# Side-chain swaps in a nanobody against thioredoxin-dependent peroxiredoxin

Target, thioredoxin-dependent peroxiredoxin: MPLKEGDKAPDFHSTSVDAGGERPVGLGDYAGKTLVLYFYPKDDTPGCTKEACSFRDMSGEFAAAGAAILGVSPDSAVSHGKFIGKYQLPFPLMADEDHAIATAYGVWKEKSMYGKTYMGVERTTFVIDGKGVIRRIFPKVKVEGHVAEVLKSIAEL

Starting nanobody, numbered sequentially: QVQLQESGGGLVQPGGSLRLSCAASGFTFSNYWMYWVRQAPEKGLEWVSTISSRNGNTYYKDSVKGRFTVSRDNAKNTLYLQMNSLKPEDAAQYYCAALGAGGYGYDVYRGQGTQVTVSS

Backbone model:
Amino acid sequence: MPLKEGDKAPDFHSTSVDAGGERPVGLGDYAGKTLVLYFYPKDDTPGCTKEACSFRDMSGEFAAAGAAILGVSPDSAVSHGKFIGKYQLPFPLMADEDHAIATAYGVWKEKSMYGKTYMGVERTTFVIDGKGVIRRIFPKVKVEGHVAEVLKSIAEL
Amino acid sequence: QVQLQESGGGLVQPGGSLRLSCAASGFTFSNYWMYWVRQAPEKGLEWVSTISSRNGNTYYKDSVKGRFTVSRDNAKNTLYLQMNSLKPEDAAQYYCAALGAGGYGYDVYRGQGTQVTVSS
């Protein structure tokens, strides 16, 4: 069943990576905070880099709004560490190598490229409140302008 | 245990200057982006400035650009905000902040803040 605004966010438990290293993370760690959980296909690719850097450049605005940012892709913790270091990302990235979290959020989808089909992450951002309730869903994200749109939506909660 | 302690606030006339300091401990300061945020009466927290962990890249809210300068001394675990040409609208409680510094990738740590008052 597809998730909708008002639903309880699916739980997750995995490894996150930030400038301080690898550590366990779960949805419960965000209790009492607004969480911006954004799913992207792959580290260090043009669209995903632009998206991450846009969140980075606006990270102070999210912090002031009481919102944490967590990025998610099927890449390994090692790949995340390299991506964070290369672009100086001030927020963590969560590993989802078996795509279980993307599947639970309904964003692990069949994709088509020039007649071939494969499974991958549909770029999607969830805004989850401090009680674990999904307040906004941004499906099929077009990166340009997206981060500012997410920030504006948090102000309207 | 992450600790941030702001200082250097006070009363100043419009056009005046202040330098804020933020002493940090309990985490590897040089690894983390540092932020200044402020809260005026009847307002929420407002982002003011950011300095990156590496290379010292700086970012400013438009309304303070050209008047405020953020800097850091990683050897002293200290963040600074030089505030020049202060205006009444800059009056606020100023906080330094770090994201995820306490071993959790989600926490925003702030100190107790330091009060900046601008009046004639």

All structures and binding effects here are computed predictions, not measurements.

## CDR2 and the surface around target Q88 and D57

The first variant, binder R54T+N55Y+D107S, ranks worse than the start. In CDR2, R54 donates a hydrogen bond to the backbone of target G85 and N55 grazes target Q88, while D107 in CDR3 rests against target K33. Threonine may be too short to replace the arginine, but the variant has no reliable pose, and the three swaps cannot be separated.

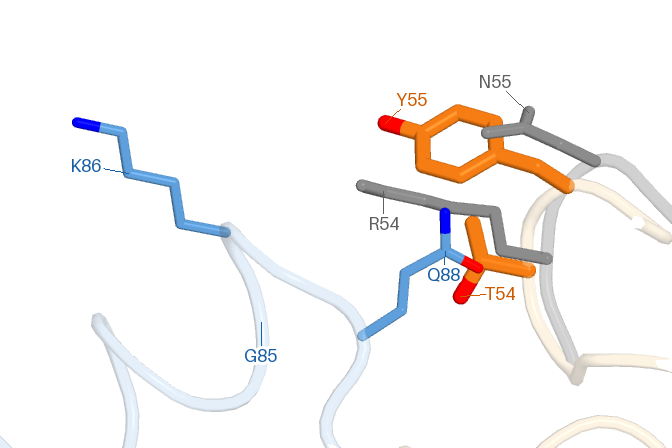
R54T+N55Y overlaid on the earlier pose near target G85, K86 and Q88, with old side chains gray, new ones orange and target residues blue. These views use one predicted model apiece and draw its polar contacts as dashes; the text follows the consensus of the predictions, so the two can differ.

S52R, also in CDR2, gives a large predicted loss. The serine only brushes target Q88, and with arginine the complex cannot be placed with confidence. A long cation may not fit here, particularly near target R56.

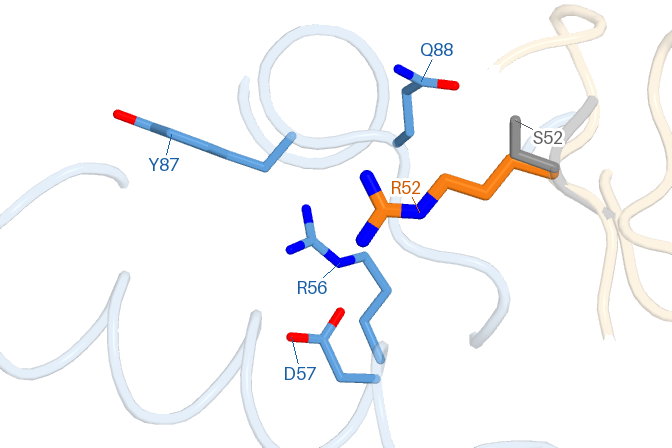
S52R on the earlier pose, beside target R56, D57, Y87 and Q88.

R54L alone is inferior by the score. Leucine has neither arginine's charge nor a side-chain donor for the backbone of target G85, and no dependable pose emerges. Either missing property could matter.

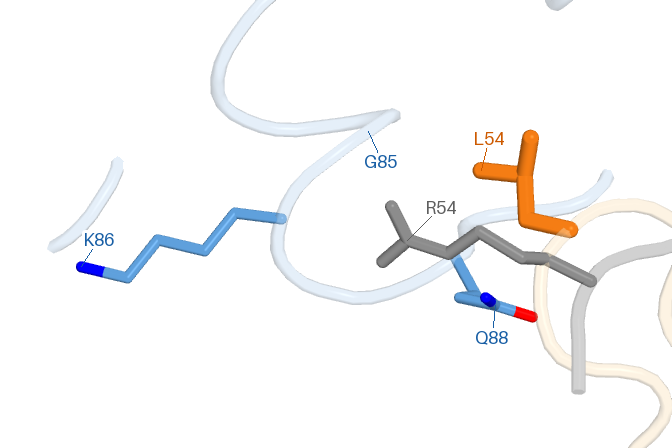
R54L with target G85, K86 and Q88.

Y59R ranks better and becomes the best design so far. The CDR2 tyrosine hardly reaches target R56 and D57. Arginine lies against target D57, hydrogen-bonds to its backbone and forms a salt bridge with target E61. A flexible, positive side chain appears well matched to this acidic stretch of helix.

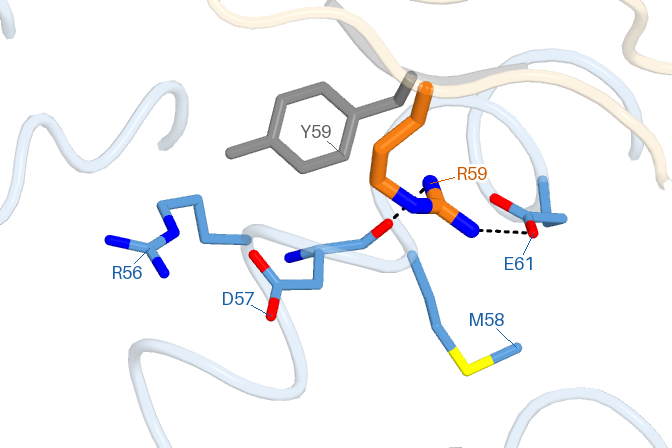
Y59R with target R56, D57, M58 and E61.

## The three loops and the target's R56 to A64 stretch

With Y35N+Y106F, the design ranks far worse. Binder Y35 in CDR1 hydrogen-bonds to target S59 and covers both it and G60, while binder Y106 in CDR3 leans on target K33 and A68. Asparagine gives up the ring and its reach, and phenylalanine drops a hydroxyl. Without a trustworthy pose for the variant, either could be responsible.

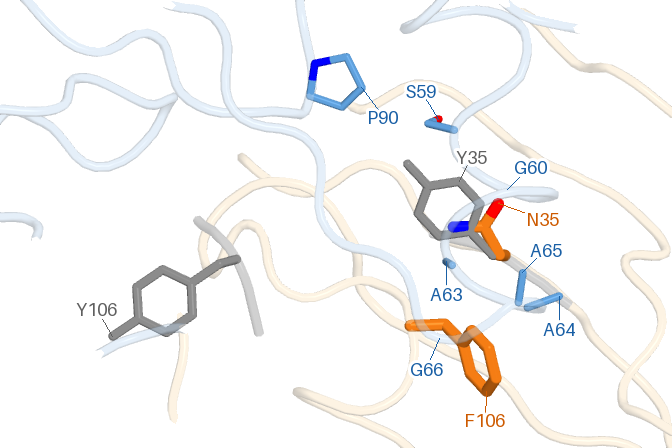
Y35N+Y106F on the earlier pose, near target S59, G60, A63, A64 and P90.

S53G+R59Y brings a large predicted loss. Restoring tyrosine removes the arginine that engages target D57 and E61, and the pose becomes uncertain. Binder S53 has no lasting target contact, yet the starting design docks with Y59, so the glycine probably contributes, perhaps by loosening CDR2.

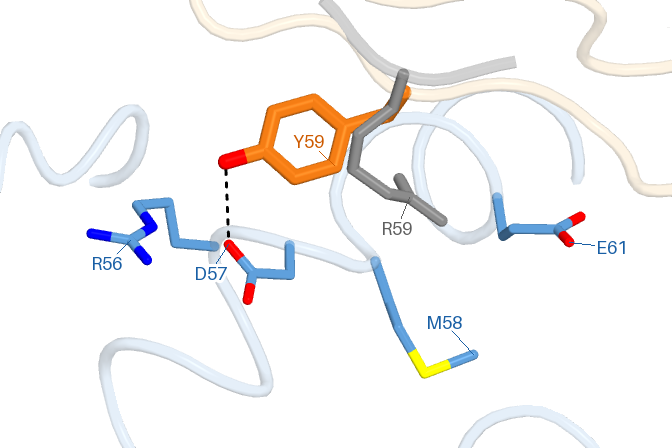
R59Y with target R56, D57, M58 and E61.

The CDR3 variant Y104F+Y106E+D107E is far inferior by the score. Beforehand, binder Y104 skims target D18 and R23, Y106 sits against target K33 and A68, and D107 forms a salt bridge with that lysine. Afterward there is no convincing pose. Trading a packed ring for a carboxylate is the most drastic change, though it is not tested alone.

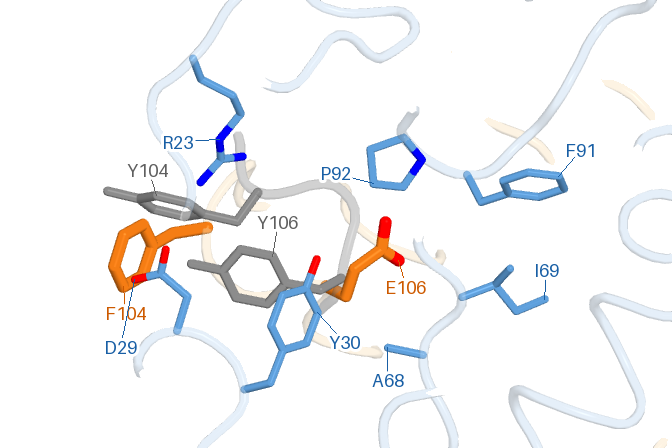
Y104F+Y106E among target R23, D29, Y30, A68, F91 and P92.

W33F in CDR1 ranks worse. Phenylalanine touches the same target residues as tryptophan: R56, Q88 and P90. Nearby, binder N55 loses a hydrogen bond to target Q88, while binder R54 comes to rest against that glutamine. The larger indole plausibly fills this site more completely.

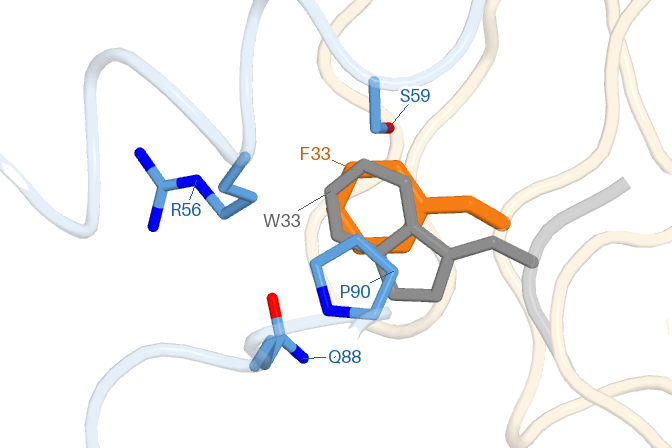
W33F with target R56, S59, Q88 and P90.

N57I in CDR2 yields a predicted gain and is carried forward. Neither side chain makes a consistent target contact, but binder S53 gains a hydrogen bond to target Q88 and binder Y104 settles against target R23. The effect may be indirect, with the branched isoleucine influencing loop shape.

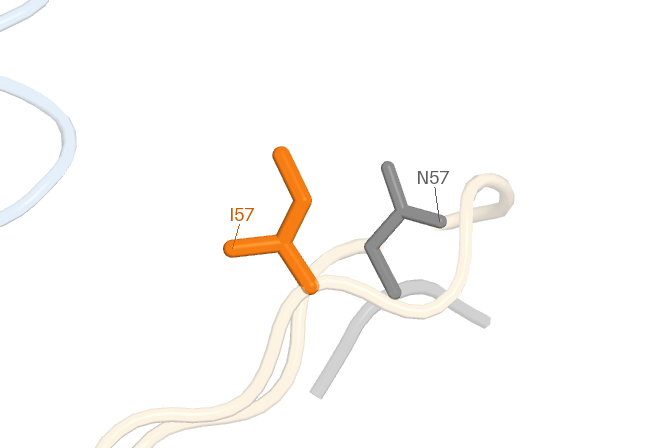
N57I, with no target residue close enough to draw.

W33E+R59N ranks far worse than the best design so far. In that design, binder W33 lies against target R56 and D57 and hydrogen-bonds to the Q88 backbone, while binder R59 engages target D57 and E61. The variant has no reliable pose. Losing the indole and making the binder more negative beside an acidic patch are both plausible causes.

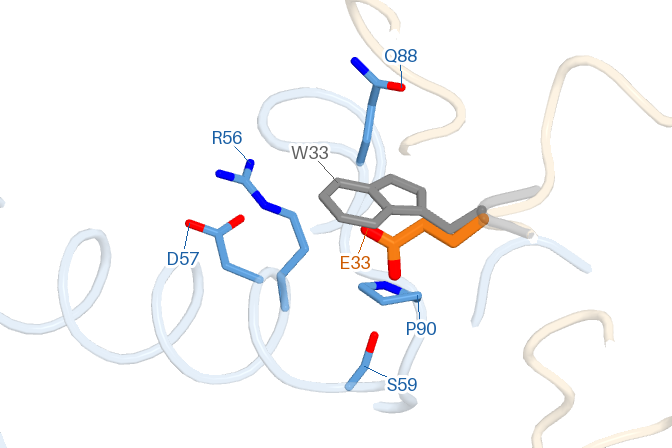
W33E on the earlier pose, near target R56, D57, S59, Q88 and P90.

## CDR3 and the helix-facing residues

A101S+D107S is superior by the score, and both CDR3 swaps stay. Where alanine has no regular partner, S101 hydrogen-bonds to target R23. D107 by now only grazes target K33, whereas S107 nestles against target A68 and bonds to its backbone. The pose shifts, bringing binder V37 onto target A64 and breaking the hydrogen bonds from binder S53 to target Q88 and from the binder G103 backbone to target R23. Small hydroxyls seem to suit both sites, but the credit belongs to the pair.

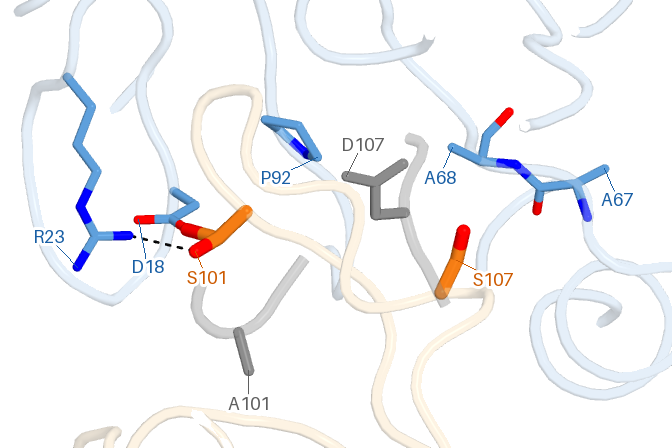
A101S+D107S near target D18, R23, A67, A68 and P92, with the old binder laid onto the new pose.

For R59K+G103I, the result is a predicted loss. Lysine keeps the charge but only brushes target D57, giving up the backbone hydrogen bond and the salt bridge to target E61. Binder G103 lightly touches target S16, V25 and Y30, and isoleucine finds no stable contact. This suggests that arginine's broad guanidinium group matters beyond its charge, although losing a loop glycine could also hurt.

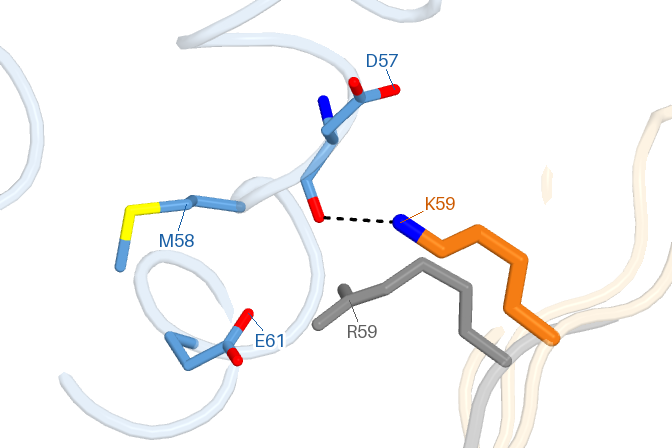
R59K with target D57, M58 and E61.

V108M in CDR3 ranks worse. Valine contacts target G66, while methionine contacts target A63 in a shifted pose. Binder Y106 gains target F91 and P92, and binder S53 bonds to target Q88 again. However, binder W33 loses its packing against target Q88 and P90, and binder Y35 its hydrogen bond to target S59. Those CDR1 losses seem to outweigh the gains.

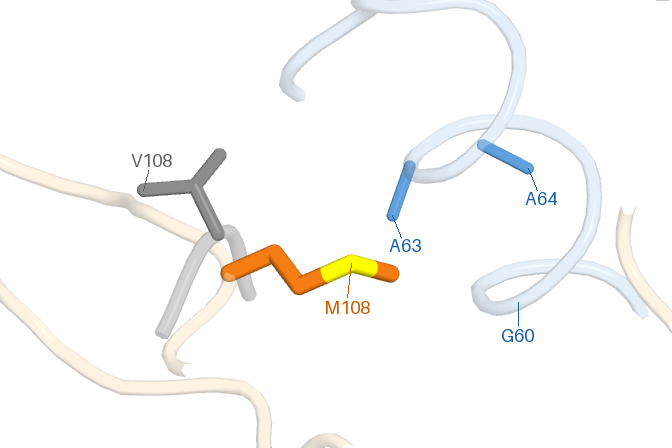
V108M near target G60, A63 and A64, with the old binder laid onto the new pose.

Y35H+G105A produces a large predicted loss. Histidine still covers target S59 and G60 but lacks tyrosine's hydrogen bond to S59. Binder position 105 has no persistent contact either way. The missing bond is a reasonable suspect and fits the earlier variant containing Y35N, but alanine could also restrict the CDR3 backbone.

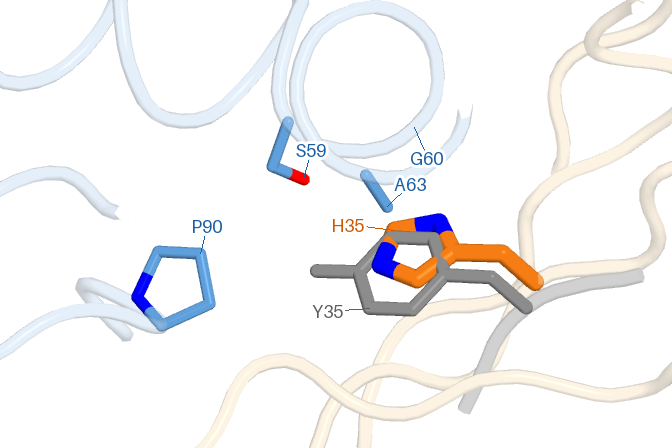
Y35H with target S59, G60, A63 and P90.

R54K+N55S+Y104G ranks better, making it the best design so far. Binder R54 has no steady partner at this stage, N55 just reaches target Q88, and Y104 rests on target R23. None of the replacements holds a contact, so direct interactions do not explain the gain. Elsewhere, binder Y32 hydrogen-bonds to target D18, S101 moves against target R23, and Y106 meets target P92, suggesting that the loops resettle.

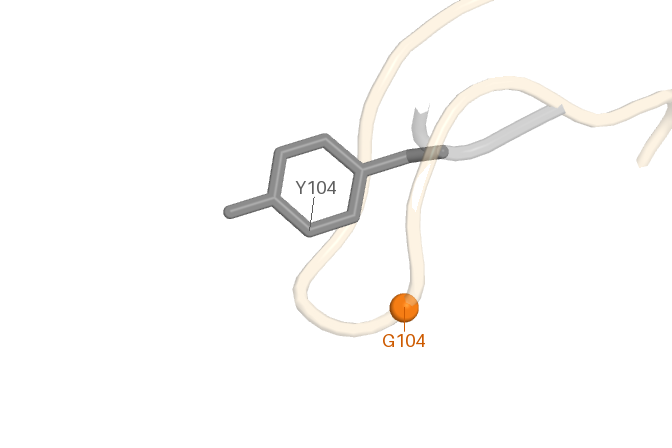
Y104G, with the old binder laid onto the new pose and no target residue close enough to draw.

T50S+V108M gives a predicted gain and is kept. Position 50 in CDR2 grazes target G60 with either side chain, and position 108 now contacts target A63 as either valine or methionine. Binder W33 trades packing against target Q88 for a hydrogen bond to its backbone, binder Y32 trades its bond to target D18 for contact with A19, and binder V37 leaves target A64. Since V108M alone ranks worse in an earlier background, the difference may come from T50S, the intervening swaps or both.

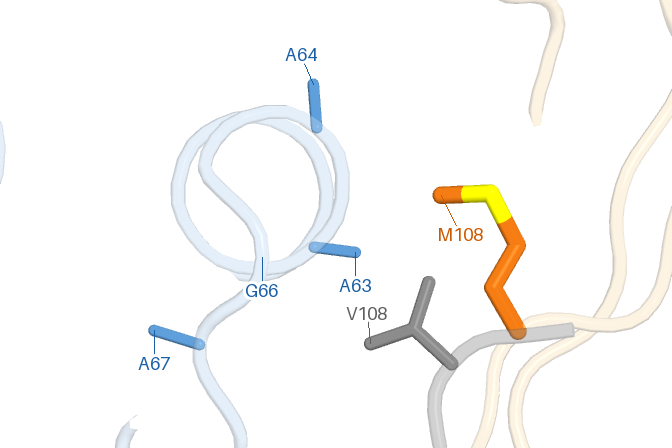
V108M with target A63, A64, G66 and A67.

## The whole interface

The best design overall carries T50S+R54K+N55S+N57I+Y59R+A101S+Y104G+D107S+V108M. It ranks far better than the start, and its interface is predicted with confidence.

Final nanobody: QVQLQESGGGLVQPGGSLRLSCAASGFTFSNYWMYWVRQAPEKGLEWVSSISSKSGITRYKDSVKGRFTVSRDNAKNTLYLQMNSLKPEDAAQYYCAALGSGGGGYSMYRGQGTQVTVSS

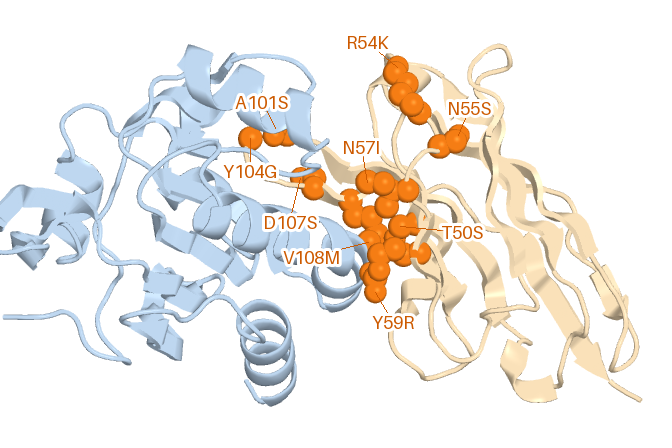
The final complex, with the target pale blue, the binder pale orange and side chains that differ from the start as orange spheres.

The predictions favor aromatic cover from CDR1: tryptophan at 33 against target R56, Q88 and P90, and tyrosine at 35 to lie over target G60 and hydrogen-bond to S59. They favor arginine at binder 59, which holds target D57, although its salt bridge to target E61 is absent from the final model. Hydrophobic binder residues cover the rest of that helical stretch, with W47 on target G60 and E61, L45 on target A64, and L99 and M108 on target A63. Of those four, only 108 is varied, and its preference depends on context.

Around the target's loops, the favored model puts binder Y106 on target F91 and P92, binder Y32 on target A19, and a small polar S101 by target D18 and R23, introduced together with serine at 107. Every improved design retains a positive residue at binder 54, even when it makes no direct contact.

The predictions disfavor arginine at binder 52, leucine at 54 and a smaller ring at 33. Variants that replace binder Y35, R59 or Y106 also fare worse, though always alongside other swaps. Finally, they argue against adding CDR3 contacts at the expense of those made by binder W33 and Y35.